# Substitutions in a nanobody against a PSMD12/CSN4-like protein

The target is a PSMD12/CSN4-like N-terminal domain-containing protein from Rotaria magnacalcarata, possibly just one domain of it.

Target sequence: MENNCSILIDQTLKECDELLRDGKIHEILHRLYTIEDETRIVRDVIANGKIILSIVQYCYKAQQWNLLAKHVIRYSQMSNQSQQIEMKIVQYLKSCIEEINDVKIKIKLIEILQKTSSPSNLKVESTNICFKKK

Starting nanobody: QVQLQESGGGLVQAGGSLRLSCAASGSIDDLMLSGWYRQAPGKEREFVATILEEISFSYADSVKGRFTISRDNAKNTVYLQMNSLKPEDTAVYYCAVFIFLGSGSSSHKRYWGQGTQVTVSS

Modelled complex:
Amino acid sequence: MENNCSILIDQTLKECDELLRDGKIHEILHRLYTIEDETRIVRDVIANGKIILSIVQYCYKAQQWNLLAKHVIRYSQMSNQSQQIEMKIVQYLKSCIEEINDVKIKIKLIEILQKTSSPSNLKVESTNICFKKK
Amino acid sequence: QVQLQESGGGLVQAGGSLRLSCAASGSIDDLMLSGWYRQAPGKEREFVATILEEISFSYADSVKGRFTISRDNAKNTVYLQMNSLKPEDTAVYYCAVFIFLGSGSSSHKRYWGQGTQVTVSS
Repeated sequence: MENNCSILIDQTLKECDELLRDGKIHEILHRLYTIEDETRIVRDVIANGKIILSIVQYCYKAQQWNLLAKHVIRYSQMSNQSQQIEMKIVQYLKSCIEEINDVKIKIKLIEILQKTSSPSNLKVESTNICFKKK
Repeated sequence: QVQLQESGGGLVQAGGSLRLSCAASGSIDDLMLSGWYRQAPGKEREFVATILEEISFSYADSVKGRFTISRDNAKNTVYLQMNSLKPEDTAVYYCAVFIFLGSGSSSHKRYWGQGTQVTVSS
């Protein structure tokens, strides 16, 4: 019953993978923004978080570095209410930041990640310290 | 709330030009993905052009080279410059925007304009 949204989301993500191969980042974002709005309205926190993370991932995969940074900034500003989503975004960026070949964007992302970890001393120590070594 | 006001449509001869405007007003933190869609009689609404963060643009193949989308973030206004208009461009044009609502929100609320008629006579 409640998993009907999950099935639709999984189908949408499969279609977004095809759109990515066609270079259609605007269509991907249009679809994912729509689902983000819908999942937030119905308070499906797990699905909403999955969509927010997917938006970040598609910006990275499309090598849209300025868009990536913009979304990361905005989603970090919601961290006061959804720290699980922020942690997943941080983990994703840590796994892929070494592959970013634009030094200016890499520095910008590191700075953003450090700022997003500042509200919690214990969280900041575990994530920022590991991130800074890279 | 957010309201969209579209303007700039009308009747024009083939080969002519029009500039559509879509002004967003209300509690707006940031415009994100913005664009224009159109619907001709008896057809489904179709994508025309989108702009993302003033830095990324996408166009339908049928309008590439003739239409230019732009945005003025200070006025929260999206523009569509339509040149070399053809009778096939006749449609109701709709502005659509995704807006973050309020500081610190990640909500991607979509708003549609009321539509503006563009009629291109041969």

The site is mostly helical, with target His26, His30, Tyr33 and Asp37 along one stretch and Leu67, Lys70, Arg74 and Tyr75 along another. Numbering is sequential, not by an antibody scheme.

All structures and outcomes here are computed, not measured. Each step makes substitutions in the nanobody and is compared with the incumbent, the best design so far.

## Step 1: M32N

Q: What does M32N do in CDR1?

A: Predicted affinity is about unchanged. Binder Met32 packs against target Tyr33 and Lys70, whereas asparagine contacts and hydrogen-bonds to Tyr33. The new bond may offset the lost packing. Met32 stays.

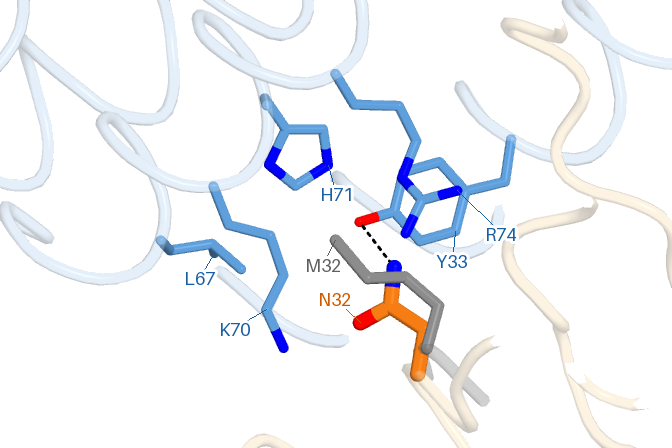
M32N with target Tyr33, Lys70 and Arg74; close-ups show old side chains gray, new ones orange and target residues blue. Only one of the repeated predictions is pictured each time, with dashes for its possible hydrogen bonds; the text goes by what most predictions agree on, which may be fewer bonds.

## Step 2: G104S and H108S

Q: How do G104S and H108S fare in CDR3?

A: The pair is far less likely to bind, by the model, and is dropped. Binder Gly104 only grazes the target, while His108 packs against target Tyr33, Glu36 and Tyr75 and hydrogen-bonds to the last two. The variant has no reliable pose, leaving the cause uncertain.

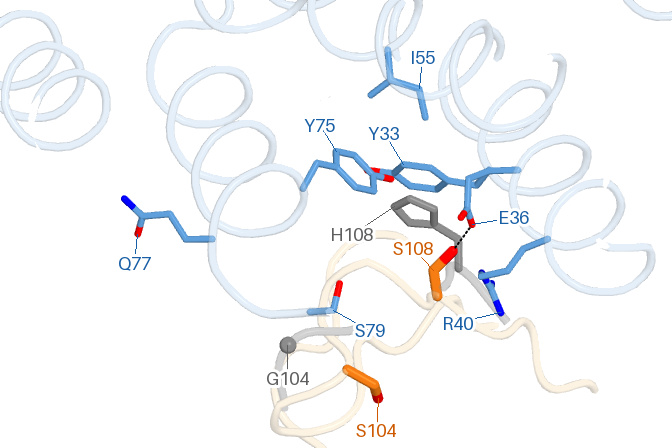
G104S and H108S with target Tyr33, Glu36, Tyr75 and Gln77.

## Step 3: K109I

Q: Does K109I in CDR3 matter?

A: Computed affinity holds level, and the incumbent stands. Both side chains merely brush the target around Asp37, so neither charge nor hydrophobic bulk seems to contribute much.

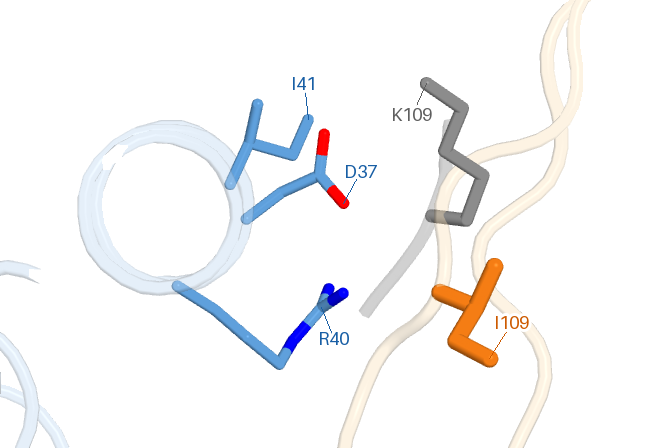
K109I with target Asp37, Arg40 and Ile41.

## Step 4: T50L and H108A

Q: What follows from T50L in CDR2 with H108A?

A: Little change in affinity is expected, so neither is kept. Binder Leu50 loses threonine's hydrogen bond to target His26 but packs on His26 and His30. Ala108 retains only the Tyr33 contact. Histidine is apparently replaceable here, though Leu50 may be compensating.

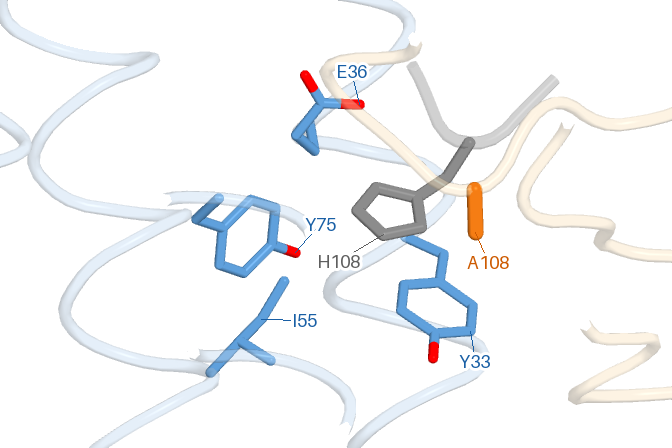
H108A with target Tyr33, Glu36 and Tyr75.

## Step 5: S107N and K109G

Q: What about S107N and K109G in CDR3?

A: Predicted affinity rises, making this the incumbent. Binder position 107 loses its packing on target Arg40, and 109 remains peripheral. Binder His108 moves from target Tyr33 and Tyr75 toward Arg40 and Met78, while binder Phe100 picks up Tyr75. The benefit may come from the loop resettling, but neither substitution can be credited alone.

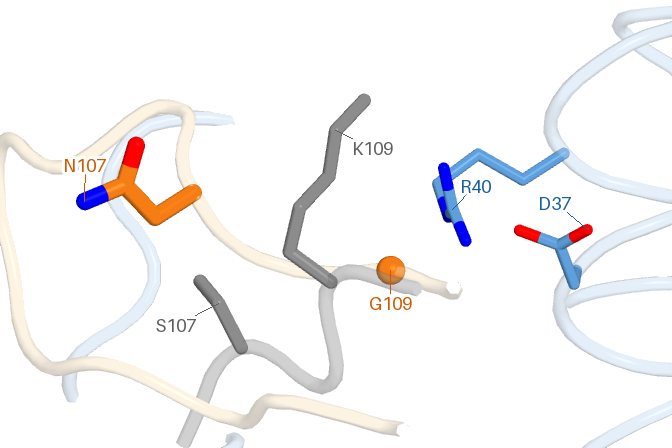
S107N and K109G, designs overlaid, with target Asp37 and Arg40.

## Step 6: S103D and H108S

Q: How does CDR3 take S103D with H108S?

A: The combination is computed to be strongly unfavorable and is discarded. Binder Asp103 adds a backbone hydrogen bond to target Ser79, but Ser108 gives up histidine's hold on Glu36, Arg40 and Met78. Binder Tyr37 also loses its bond to target His30. Both Ser108 variants fare badly, yet alanine is tolerated in step 4, so lost bulk is an incomplete explanation.

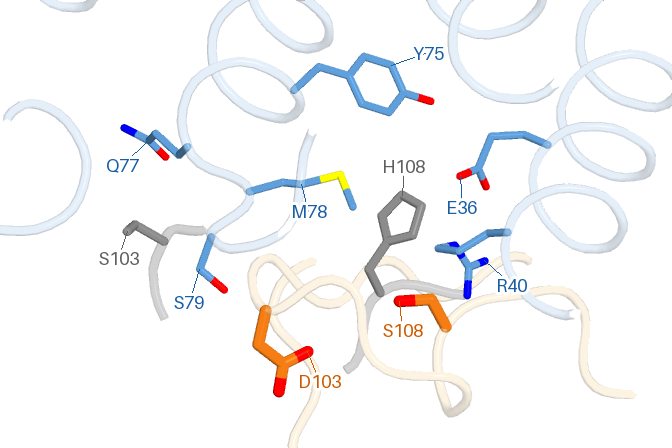
S103D and H108S with target Glu36, Arg40, Met78 and Ser79.

## Step 7: R110Y

Q: What is the effect of R110Y in CDR3?

A: Predicted affinity rises sharply, and the variant becomes the incumbent. Binder Arg110 forms a salt bridge with target Asp37. Tyrosine gives that up but keeps the backbone hydrogen bond, packs across His30, Tyr33, Thr34 and Asp37, and hydrogen-bonds to His30. A broad ring with a polar tip seems to suit this helix face better than a flexible, charged chain. Binder Asp29 also gains a salt bridge with target Arg74.

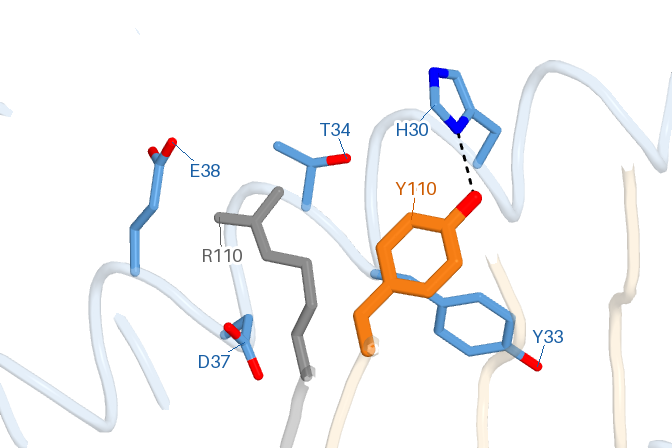
R110Y with target His30, Tyr33, Thr34 and Asp37.

## Step 8: M32Q and E53D

Q: Where do M32Q in CDR1 and E53D in CDR2 lead?

A: They are expected to enhance affinity, and both join the incumbent. Their own contacts do not explain it: binder Gln32 touches the target only lightly, and the shorter Asp53 loses glutamate's contacts with target Asn66, Leu67 and Lys70. The gain may be indirect, as binder Asp30 now pairs with Lys70, and the backbones of binder Leu101 and Asn107 hydrogen-bond to target Arg74.

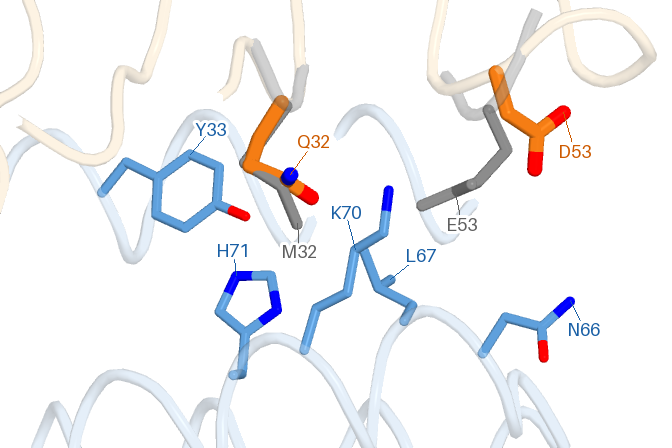
M32Q and E53D with target Tyr33, Asn66, Leu67 and Lys70.

## Step 9: S105R

Q: Does S105R in CDR3 make a difference?

A: The variant is about as likely to bind, by the model, and is not retained. Binder Ser105 has no lasting contact and arginine only skims target Ser79, so the added charge appears to lack a partner.

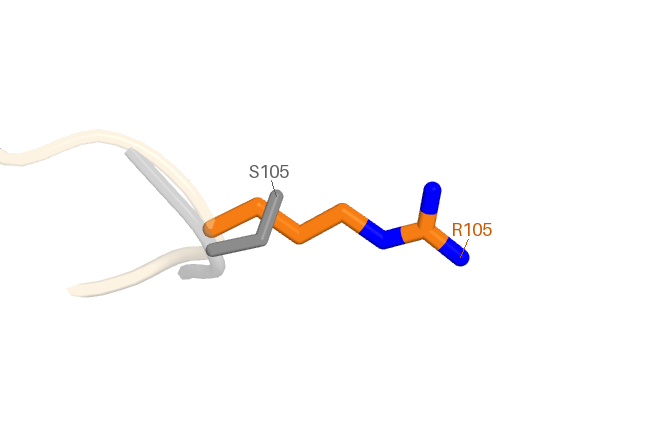
S105R, with no target residue close enough to draw.

## Step 10: F57T and N107E

Q: What comes of F57T in CDR2 with N107E?

A: Predicted affinity falls steeply, and the incumbent remains. Binder position 57 grazes target His26 either way. Glu107 loses asparagine's backbone bond to target Arg74 and its packing on Met78, and forms no salt bridge with Arg74. That loss may matter, as may an effect of removing Phe57 on CDR2's shape.

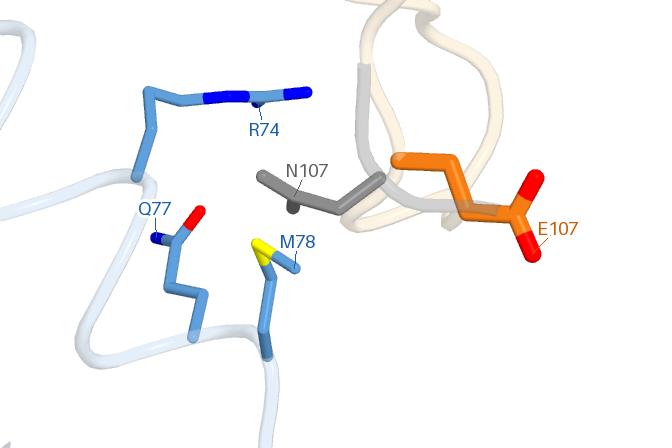
N107E with target Arg74, Gln77 and Met78.

## Step 11: S58E and Y110V

Q: How do S58E in CDR2 and Y110V perform?

A: They are expected to reduce affinity greatly and are set aside. Binder Glu58 adds hydrogen bonds to the backbone of target Ile25 and His26. Val110 still packs on Tyr33 and Asp37 but loses His30, Thr34 and tyrosine's hydrogen bonds. The pose shifts and bonds to target Arg74 break, consistent with Tyr110 being an anchor, though Glu58 may contribute.

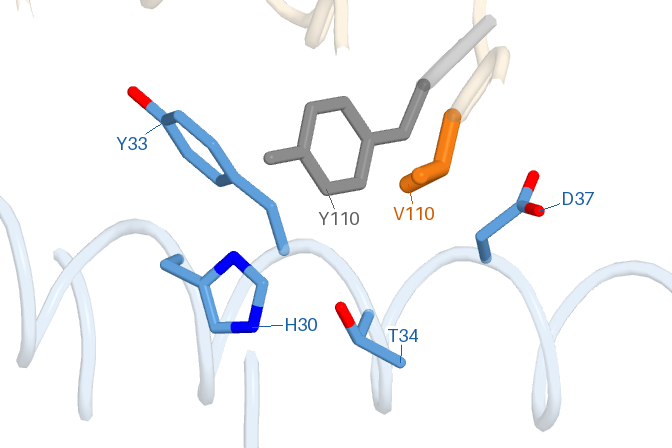
Y110V with target His30, Tyr33, Thr34 and Asp37.

## Step 12: N107G

Q: What happens with N107G?

A: The substitution is computed to be roughly neutral, so binder Asn107 stays. Glycine loses the packing on target Met78 but preserves the backbone bond to Arg74. With step 10, this suggests backbone placement matters more here than side-chain contact.

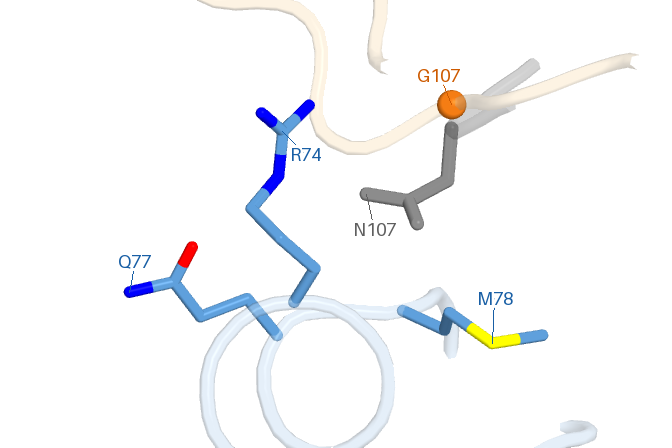
N107G with target Arg74, Gln77 and Met78.

## Step 13: T50H and F98L

Q: What results from T50H with F98L in CDR3?

A: The model finds this pair much less likely to bind, and it goes no further. In the incumbent, binder Thr50 hydrogen-bonds to target His26 and binder Phe98 packs on target Tyr33. Crowding by histidine or loss of the aromatic ring could be responsible, but no dependable pose emerges to distinguish them.

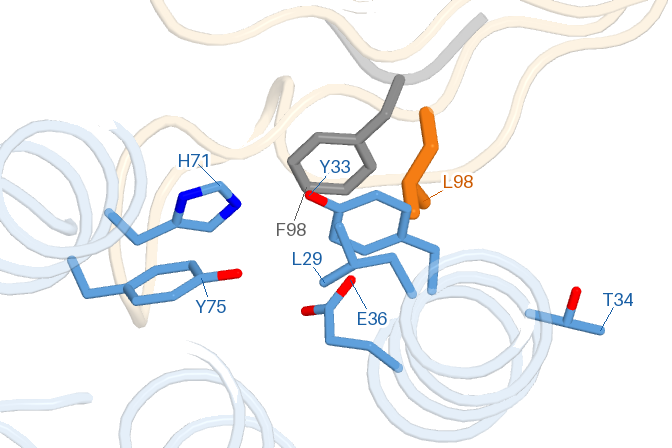
F98L, designs overlaid, with target Leu29, Tyr33 and Tyr75.

## Step 14: D30L and F98H

Q: How does D30L in CDR1 combine with F98H?

A: Predicted affinity falls, so neither carries forward. Binder Leu30 replaces a salt bridge to target Lys70 with packing, although binder Asp53 takes over the pairing. His98 still meets target Tyr33, with a more polar ring. Both CDR3 backbone bonds to target Arg74 disappear, which may explain the decline.

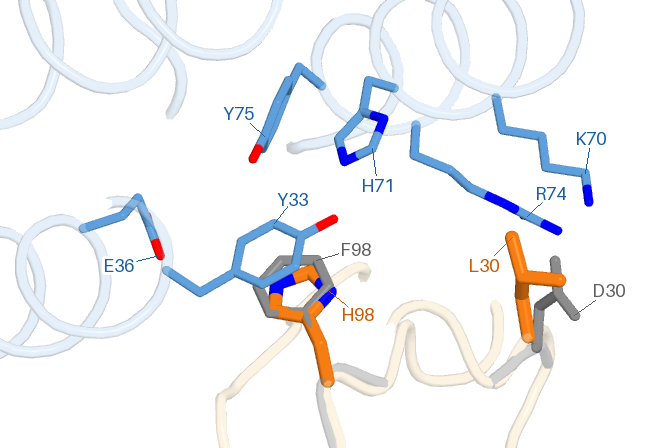
D30L and F98H with target Tyr33, Lys70 and Arg74.

## Step 15: S56Y and F98Y

Q: What do S56Y in CDR2 and F98Y bring?

A: A large drop in affinity is predicted, leaving the incumbent in place. Binder Tyr56 trades a hydrogen bond to target His26 for contacts with Gly23 and Ile25. Tyr98 keeps Tyr33 and adds hydrogen bonds to Glu36 and Tyr75. However, binder Thr50 and Leu52 lose their contacts with His26 described respectively by a hydrogen bond and packing. The new bonds apparently cannot repay that disruption.

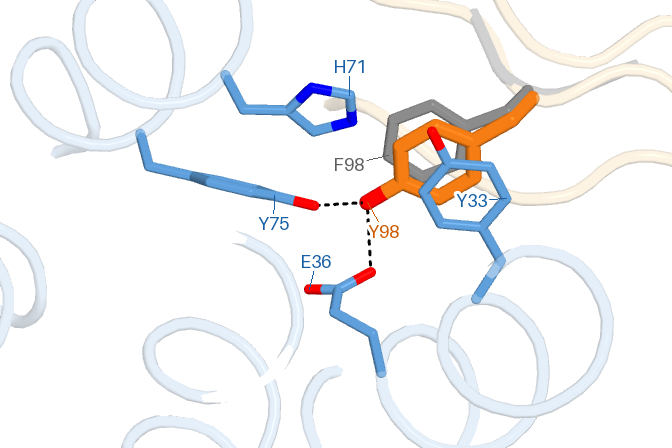
F98Y with target Tyr33, Glu36 and Tyr75.

## Step 16: F98I and Y110Q

Q: How do F98I and Y110Q play out?

A: They are computed to be highly unfavorable and are not adopted. Binder Ile98 packs on target His30 and Tyr33, but Gln110 only brushes His30 and Thr34, and the nanobody sits in a different pose. Removing both rings from this helix face plausibly unseats it.

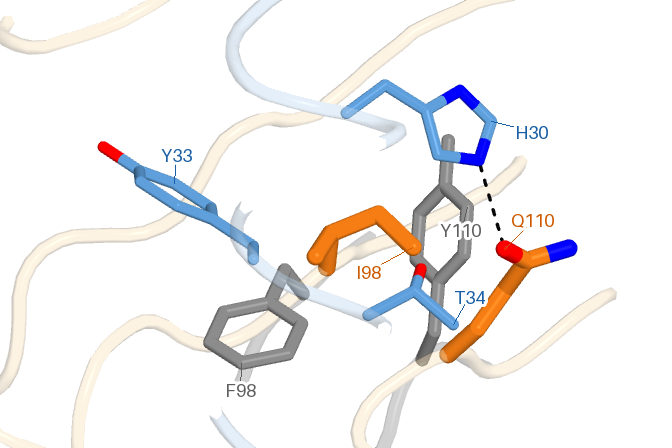
F98I and Y110Q, designs overlaid, with target His30, Tyr33 and Thr34.

## Step 17: L52Y

Q: What does L52Y do in CDR2?

A: It is expected to reduce affinity severely, so leucine stays. Binder Leu52 fits among target His26, Leu29 and Leu67. Tyrosine is probably too large or polar for this space, though the variant yields no trustworthy pose to confirm it.

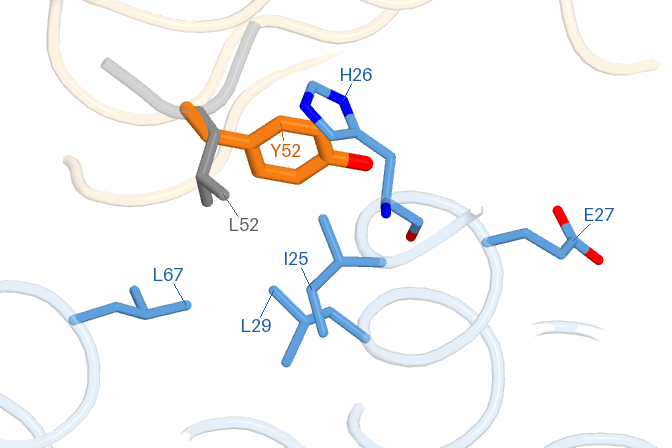
L52Y, designs overlaid, with target His26, Leu29 and Leu67.

## The resulting design

The best design comes from step 8 and carries M32Q, E53D, S107N, K109G and R110Y. Its interface is confidently modelled, and its predicted affinity is far above the starting design's.

Final nanobody: QVQLQESGGGLVQAGGSLRLSCAASGSIDDLQLSGWYRQAPGKEREFVATILDEISFSYADSVKGRFTISRDNAKNTVYLQMNSLKPEDTAVYYCAVFIFLGSGSSNHGYYWGQGTQVTVSS

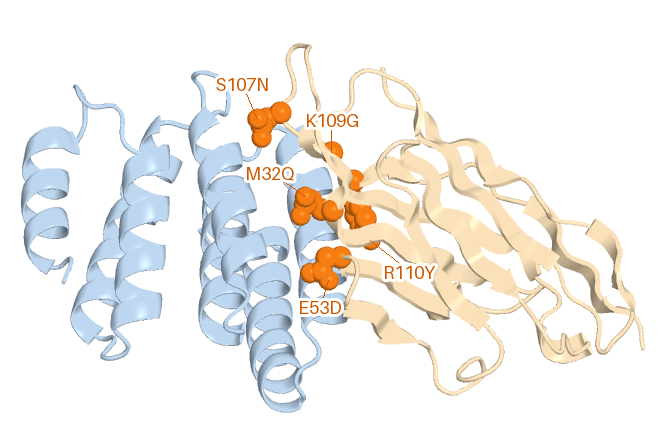
The final complex, target pale blue and binder pale orange, with side chains that differ from the start as orange spheres.

## What this target wants

The predictions favor aromatic cover for the target's His30–Asp37 helix face. Binder Tyr110 has the clearest support. Phe98 also seems worth keeping against target Tyr33, although it is only ever replaced alongside another substitution. Binder Leu33 and Tyr37 contact this helix too, but are untested.

Around target His26, the favored design uses a compact hydrophobic Leu52 and small hydroxyl side chains at binder positions 50, 56 and 58. Target Lys70 and Arg74 pair with binder Asp30 and Asp29, and Arg74 also bonds to the CDR3 backbone at 101 and 107. Binder His108 meets target Glu36, while positions 105 and 109 appear tolerant.

The predictions argue against tyrosine at binder position 52 and, less certainly, against serine at 108, losing the ring at 110, or adding contacts at the expense of those to target His26 and Arg74.